# Reading a minibinder interface on a putative pre-16S rRNA nuclease

The surface this binder covers combines aromatic and proline side chains on a strand, the faces of neighbouring helices, and loops bordered by charged residues. It belongs to a putative pre-16S rRNA nuclease from Chloroflexota.

Target sequence: MNQMSKSIIALDVGTKRIGIAISDTSQNFAFPRGSIERKNCINSIISLANTEDVEMILVGMPYLPSGEIGTQAKDIEQFTQELSENINIQIKTVDERMSTKEAIKKSEELPHVSKKIRRDKGALDSYAATVILQNYLDHIKS

The 93-residue minibinder meets it mainly through its second helix and third strand.

Starting binder: DTEAARKRRREIAAEVTEDVEKYSDWVKEAASDPSAVELAVERSEDEKTVTLSVSYSVSGKSLSFRKSADVDPTAILAAQVFIVNLRRWLRAQ

Predicted complex (target, then binder):
Amino acid sequence: MNQMSKSIIALDVGTKRIGIAISDTSQNFAFPRGSIERKNCINSIISLANTEDVEMILVGMPYLPSGEIGTQAKDIEQFTQELSENINIQIKTVDERMSTKEAIKKSEELPHVSKKIRRDKGALDSYAATVILQNYLDHIKS
Amino acid sequence: DTEAARKRRREIAAEVTEDVEKYSDWVKEAASDPSAVELAVERSEDEKTVTLSVSYSVSGKSLSFRKSADVDPTAILAAQVFIVNLRRWLRAQ
């Protein structure tokens, strides 16, 4: 039997746009992969996952600071259910309550990253997804 | 394929290359043996793709990595993110 290395993607689901990140096939590093419009996004995600030979999709869950499920997290639960009904790839949710703070902090390590994020809102969405994915990859390798 | 599109791709590919080269020493100094780190950027002849590659092998720890991407503005961010994450990975080894 052949075993193939596969990528993981992460989604930062917003009301109007979805930020996307993808890993290398050895699952060491996360990379930004752009953003797409939320409207009618399911087919775009399916196409990406098939083209990139993805084994898993991570979805960020923006729980309230208390850990409770707010309106945004409920919207994302519904999105996740719709996606799972249309794709035969494992979908996993991850806690992103702190991901925005972490994304900003990491962007300050390299001065030019901060400037690019400010100039392009799609880049910010994609970078937030990259932070979510990189945190996950770091966790499973530890 | 317009002349404006080709010019834009050349500018983006140049910026990716410039960022990687500019921060190459900063990245390598995080490794226990900076001279064992190879980090390179290649552009395809038509400049439609860029390829990032890195290799590092010291005392049983190794990384061999190569990733190609279409030349668009996301490639600039991807290169910058990779530089930061590679430095962190090297420091942890």
């Amino acid at each position: 039997m052949n075993q193939m290395s596969k990528s993981i993607i992460a989604l930062d689901v917003g009301t109007k746009r979805i930020g996307i990140a993808i890993s290398d096939t050895s699952q060491n590093f996360a990379f930004p992969r752009g953003s797409i419009e939320r409207k009618n996004c399911i087919n775009s995600i399916i196409s990406l996952a098939n083209t990139e030979d993805v084994e898993m999709i991570l979805v960020g869950m923006p729980y309230l600071p208390s850990g409770e499920i707010g309106t945004q997290a409920k919207d994302i639960e519904q999105f996740t259910q719709e996606l799972s009904e249309n794709i035969n790839i494992q979908i996993k949710t991850v806690d992103e309550r702190m991901s925005t703070k972490e994304a900003i902090k990491k962007s300050e390590e390299l001065p030019h990253v901060s400037k690019k994020i400010r100039r392009d809102k799609g880049a910010l969405d994609s970078y937030a997804a990259t932070v979510i994915l990189q945190n996950y990859l770091d966790h499973i390798k530890s | 394929d317009t002349e404006a599109a080709r010019k834009r791709r050349r500018e983006i590919a140049a910026e990716v290359t410039e960022d990687v080269e500019k921060y190459s020493d900063w990245v390598k100094e995080a490794a226990s043996d900076p001279s064992a780190v190879e980090l390179a950027v290649e552009r395809s002849e038509d400049e439609k793709t860029v390829t990032l590659s890195v290799s590092y092998s010291v005392s049983g720890k190794s990384l061999s990595f190569r990733k190609s991407a279409d030349v668009d503005p996301t490639a600039i961010l991807a290169a910058q993110v990779f530089i930061v994450n590679l430095r962190r990975w090297l420091r942890a080894q």

All structures here are models, and every outcome is a prediction drawn from the modelled interface rather than a measurement. Each round makes one replacement in the parent, the best binder so far, and the parent changes only when a variant ranks better.

## Round 1: p.Lys22Gln

Binder Lys22, in helix 1, rests against target His112. With glutamine, the design ranks about the same. The new side chain has no steady partner, and binder Tyr23 also stops packing against that histidine, suggesting that this packing contributes little.

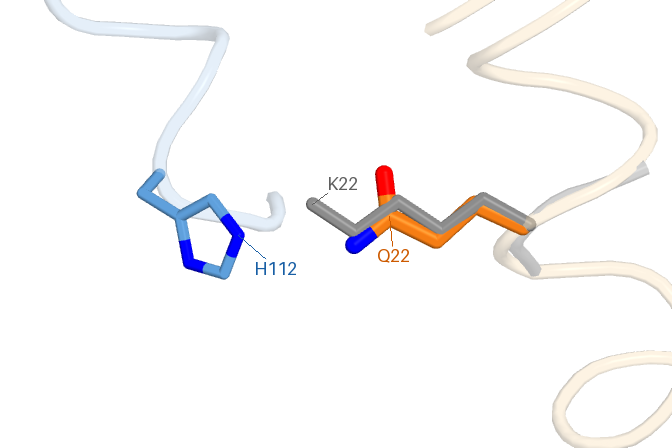
The p.Lys22Gln site beside target His112, with the old side chain gray, the new one orange and the target blue. Here and below, any dashes link polar atoms that lie close in one sampled model; the description keeps to bonds found in a majority of the models.

## Round 2: p.Gln80Val

In binder helix 2, Gln80 lies against target Leu110 and Val113. Valine ranks far worse. The binder cannot be placed reliably, so there are no contacts to interpret. Valine's shorter reach and its branching near the backbone, which helices tolerate poorly, may both matter.

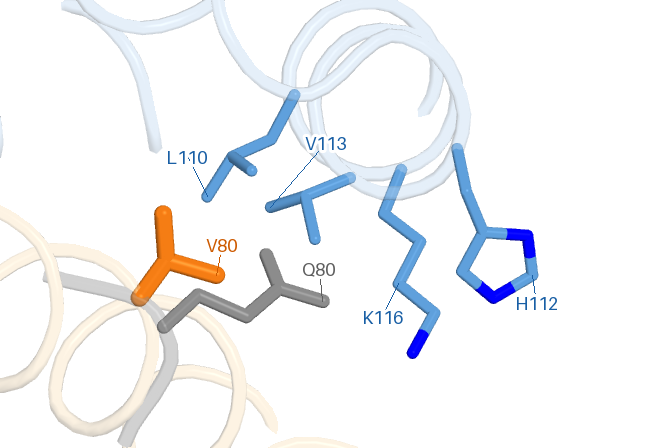
The p.Gln80Val site with target Leu110, His112, Val113 and Lys116.

## Round 3: p.Val84His

One turn along, binder Val84 touches target Glu109 and Leu110. Histidine leaves the ranking essentially unchanged. It keeps only the leucine contact, so packing against the glutamate appears dispensable.

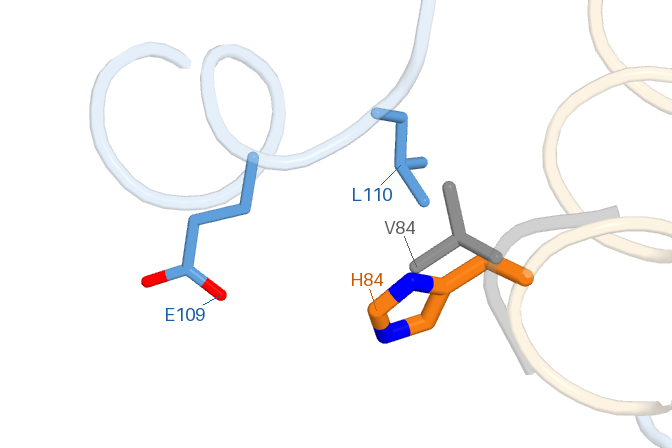
Target Glu109 and Leu110 around p.Val84His.

## Round 4: p.Tyr23Phe

Tyr23, in binder helix 1, packs against target His112 and hydrogen-bonds to it. Phenylalanine, which lacks the hydroxyl, ranks level with the parent. The bond disappears, while the ring touches target Pro111 and His112. Either the bond is worth little or the added packing offsets its loss.

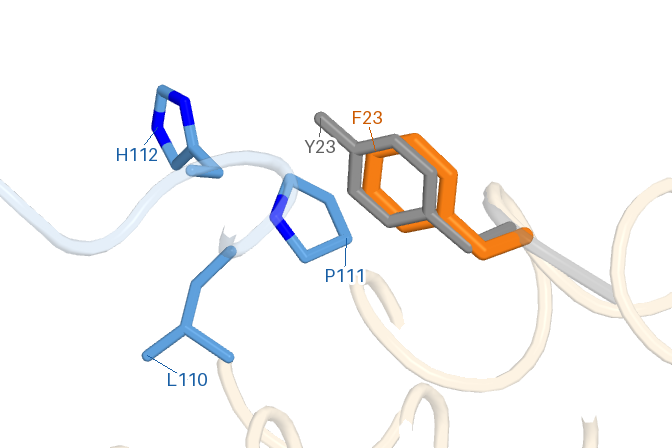
The p.Tyr23Phe site with target Leu110, Pro111 and His112.

## Round 5: p.Gln80Ile

Isoleucine replaces binder Gln80, the neighbour of target Leu110 and Val113. This variant ranks worse. Ile80 touches target Val113 and Lys116 but leaves Leu110, and binder Asp19 gains a salt bridge to that lysine. As with valine, a branched, nonpolar side chain may be a poor substitute for flexible, polar glutamine.

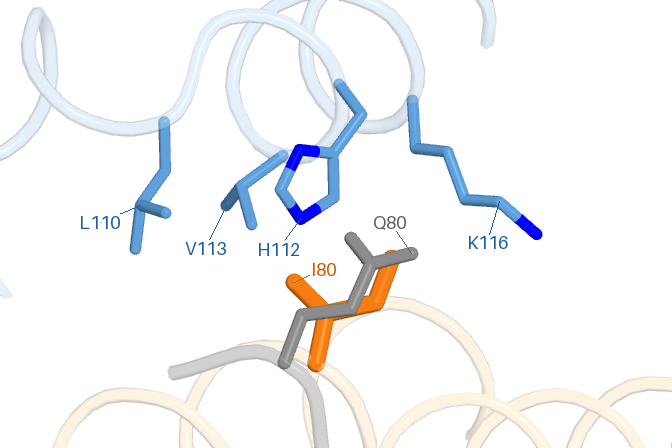
Target Leu110, His112, Val113 and Lys116 around p.Gln80Ile.

## Round 6: p.Ala78Leu

Binder Ala78, in helix 2, sits against target Pro32. Enlarging it to leucine makes no clear difference to the ranking. Leu78 reaches target Phe31 as well as Pro32, so there seems to be room here but little reward for filling it.

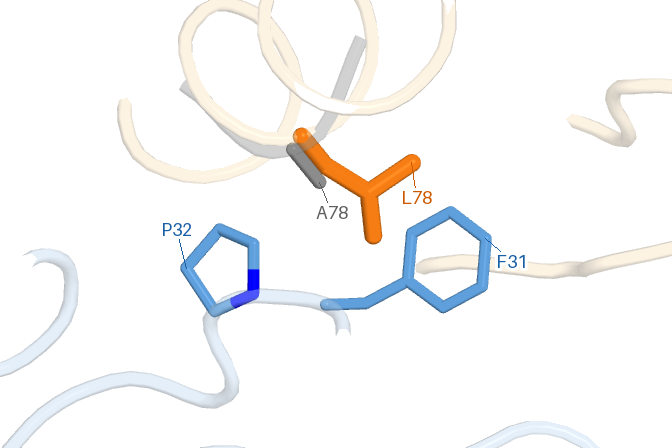
The p.Ala78Leu site with target Phe31 and Pro32.

## Round 7: p.Arg88Lys

Arg88, in binder helix 2, holds its positive charge near that of target Lys106. The lysine variant ranks about equal to the parent. Lys88 forms a salt bridge with target Glu109, but binder Val84 and Lys67 lose packing against the target. The gain and losses may cancel.

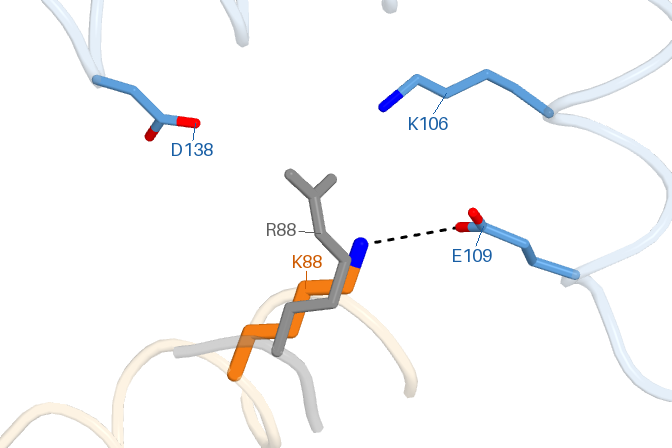
Target Lys106, Glu109 and Asp138 around p.Arg88Lys.

## Round 8: p.Ala69Val

Ala69, in binder strand 3, has no steady contact with the target. Valine ranks better, and this design becomes the parent. Val69 has no steady target partner either, and binder Tyr23 loses its packing against target His112, so the contacts do not explain the gain. Valine's preference for strands may help support the binder's fold.

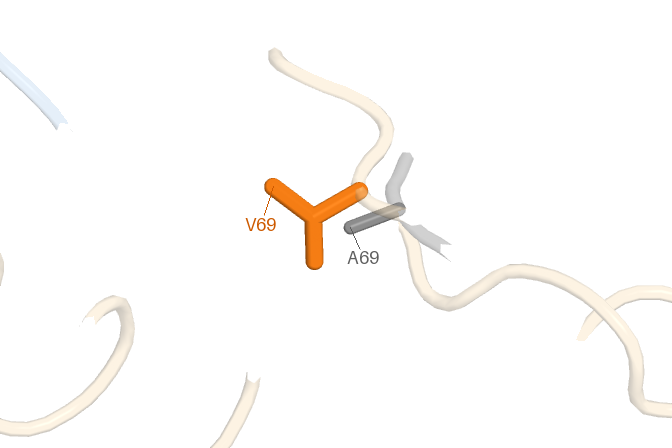
The p.Ala69Val site, with no target residue near enough to draw.

## Round 9: p.Asn85Lys

Binder Asn85, in helix 2, touches target Gln134 and hydrogen-bonds to it. With lysine, the design ranks far worse. No dependable arrangement of the complex emerges. A long, charged side chain probably cannot stand in for a compact amide that both donates and accepts hydrogen bonds.

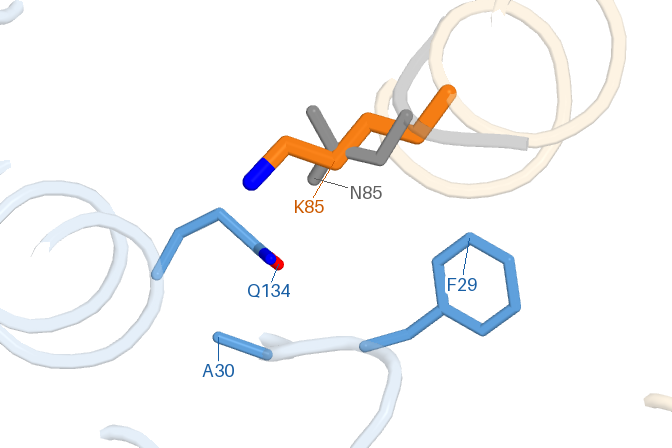
The p.Asn85Lys site with target Phe29, Ala30 and Gln134.

## Round 10: p.Trp89Val

Further along binder helix 2, Trp89 leans on target Phe29. Shrinking it to valine gives a design that ranks far worse, and its position on the target becomes uncertain. The broad indole ring plausibly covers the phenylalanine in a way valine cannot.

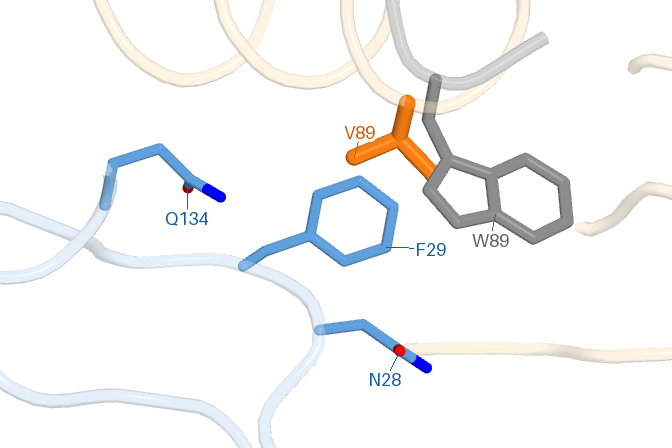
Target Asn28, Phe29 and Gln134 around p.Trp89Val.

## Round 11: p.Gln80Asp

In this parent, binder Gln80 touches target Leu110, Pro111 and Val113. Aspartate ranks worse. It loses the proline contact and forms a salt bridge with target Lys116, while binder Asp70 pairs with target Arg33. These charge pairs may not repay aspartate's shorter reach and weak tendency to form helices.

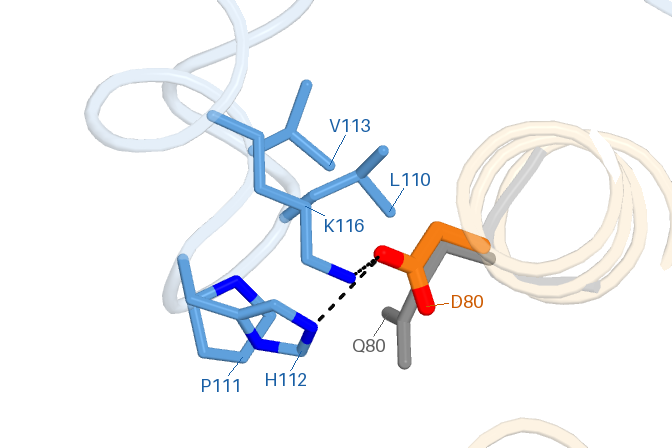
The p.Gln80Asp site with target Leu110, Pro111, His112, Val113 and Lys116.

## Round 12: p.Leu86Ala

Leu86, in binder helix 2, contacts target Phe29. Trimmed to alanine, the design ranks better and is carried forward. Ala86 has no steady target contact in this model, but its neighbours shift. Binder Val81 reaches target Phe31, and binder Asn85 moves its hydrogen bond from target Gln134 to the backbone of target Ala30. Target Phe29 gains binder Arg88 as a partner while losing Leu63 and Phe82. Less bulk may let the helix settle more comfortably.

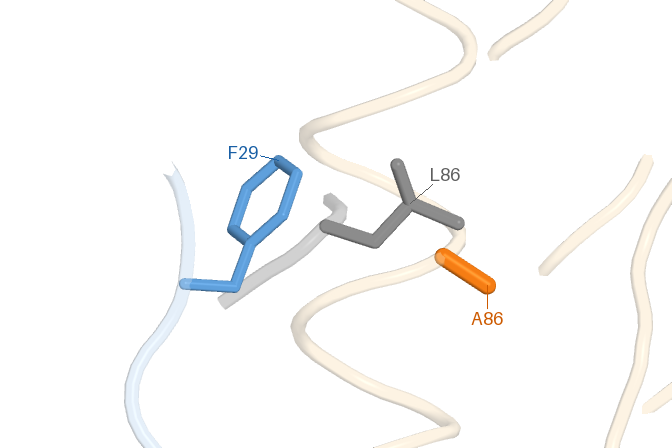
The p.Leu86Ala site beside target Phe29.

## Round 13: p.Gln80Asp

Aspartate now enters the Ala86 parent, where binder Gln80 touches only target Val113. Here it ranks far worse. Asp80 keeps that contact, hydrogen-bonds to target His112 and pairs with target Lys116, while binder Asp19, Tyr23 and Ile76 also gain contacts. Those additions do not explain the drop, although the costs of dehydrating a charge and weakening the helix might.

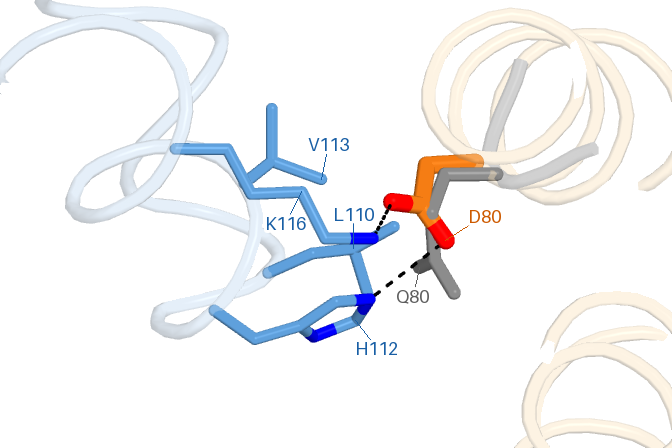
Target Leu110, His112, Val113 and Lys116 around p.Gln80Asp.

## Round 14: p.Phe65Tyr

Phe65, in binder strand 3, nestles against target Asp24, Phe29 and Phe31. Tyrosine ranks far worse. It retains both aromatic partners but loses the aspartate, which suggests that this site has trouble accommodating the extra size or polarity of a hydroxyl.

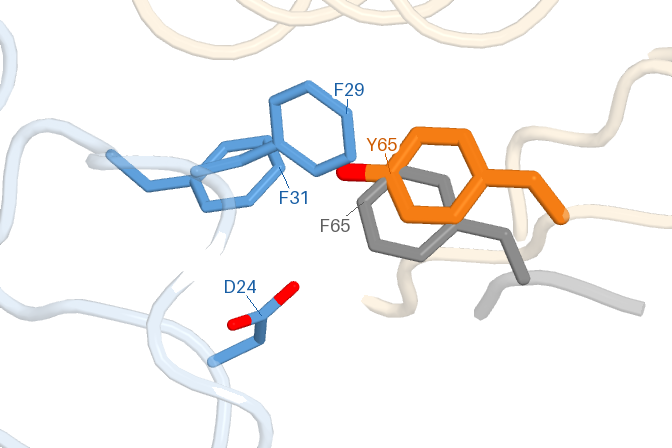
The p.Phe65Tyr site with target Asp24, Phe29 and Phe31.

## Round 15: p.Phe65Val

Valine replaces the same binder ring beside target Asp24, Phe29 and Phe31. The result ranks better and becomes the parent. Val65 touches target Asp24, Asn28 and Phe29. Binder Val54 now reaches target Phe29, and binder Lys67 gains packing against target Asp24 and a salt bridge to Glu52, although binder Leu77 and Val81 lose some packing. A smaller, strand-friendly residue may let the sheet approach more closely, consistent with the penalty for tyrosine.

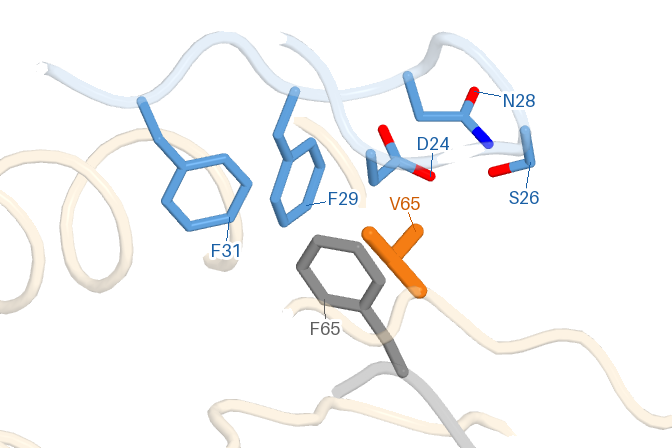
Target Asp24, Ser26, Asn28, Phe29 and Phe31 around p.Phe65Val.

## Round 16: p.Val54Leu

Val54, in binder strand 2, touches target Phe29. The ranking holds steady with leucine, which keeps that contact. Binder Leu63 gains packing against target Asn28 and Phe29, and binder Ser64 makes a backbone hydrogen bond to target Ser26. These additions appear to bring little net benefit.

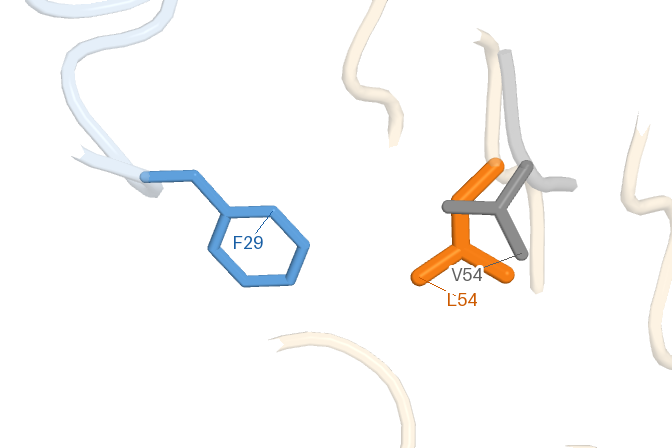
The p.Val54Leu site beside target Phe29.

## Round 17: p.Asp70Pro

Binder Asp70, in strand 3, forms a salt bridge with target Arg33. Proline ranks on a par with it. The ring packs against the arginine, whose positive charge now lies near binder Lys67. The salt bridge thus seems replaceable, perhaps because packing compensates.

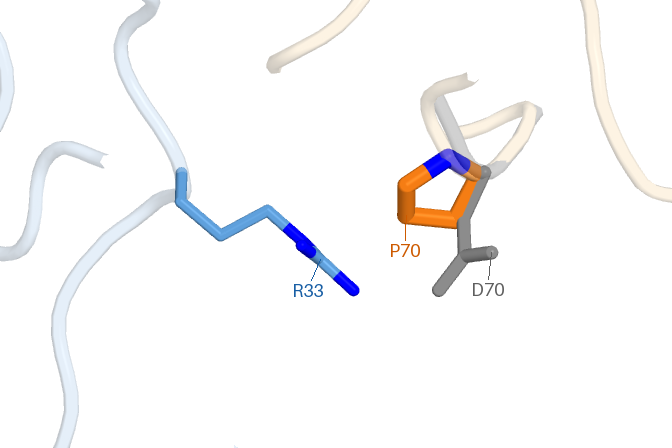
Target Arg33 beside p.Asp70Pro.

## Round 18: p.Lys67Leu

Lys67, in binder strand 3, lies along target Ser23, Asp24 and Phe31 and pairs with target Glu52. The leucine variant ranks far worse. Of those partners it keeps only Phe31, although binder Leu77 regains target Ala123. Lysine probably serves two purposes, packing with its long stem and reaching the glutamate with its charged tip.

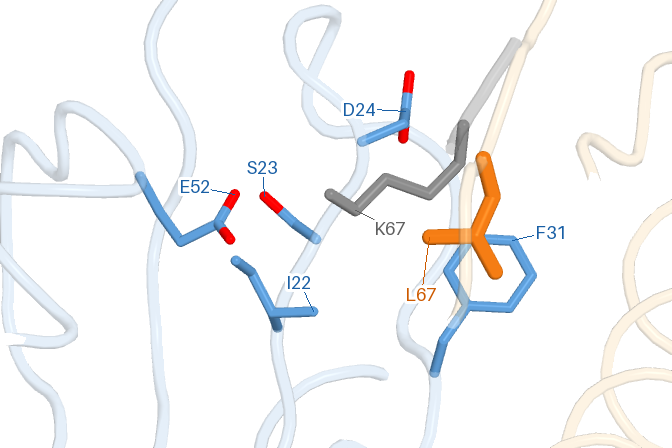
The p.Lys67Leu site with target Ile22, Ser23, Asp24, Phe31 and Glu52.

## The design with p.Phe65Val, p.Ala69Val and p.Leu86Ala

The best design overall comes from round 15 and carries these three replacements. It ranks far better than the start, and its interface is predicted with confidence. In the final model, binder Asn85 hydrogen-bonds to target Gln134 and binder Ala86 touches target Phe29, so some shifts seen in round 12 do not persist.

Final binder: DTEAARKRRREIAAEVTEDVEKYSDWVKEAASDPSAVELAVERSEDEKTVTLSVSYSVSGKSLSVRKSVDVDPTAILAAQVFIVNARRWLRAQ

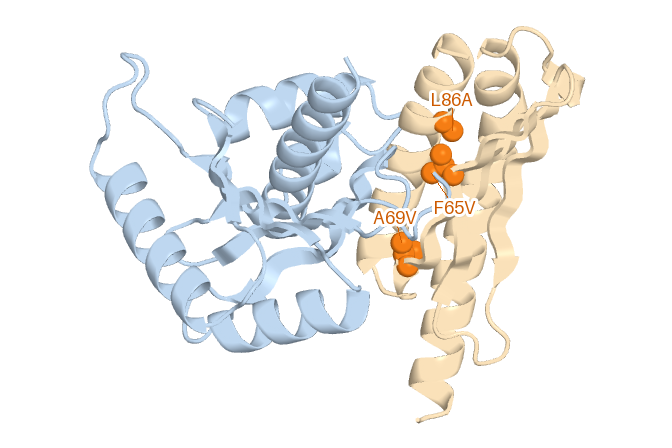
The final complex, with the target pale blue, the binder pale orange and the side chains that differ from the start as orange spheres.

## What this target wants from a binder

The predictions favor nonpolar cover over target Phe29, Phe31 and Pro32. Binder Val54, Val65, Phe82 and Trp89 gather around the aromatic patch, while Thr74, Leu77, Ala78 and Val81 surround the proline. Size preferences depend on the binder position: a large ring at 89, but smaller side chains at 65 and 86. Valine is also favored at 69, without steady target contact.

Among the binder's polar residues, the predictions favor glutamine at 80 against the target loop from Leu110 to Val113, asparagine at 85 facing target Gln134, and lysine at 67 reaching target Glu52. Binder positions 22, 23, 54, 70, 78, 84 and 88 tolerate the one alternative tried at each.

The choices to avoid are valine, isoleucine or aspartate at 80, lysine at 85, valine at 89, tyrosine at 65 and leucine at 67. An added salt bridge or extra packing does not by itself signal stronger predicted binding.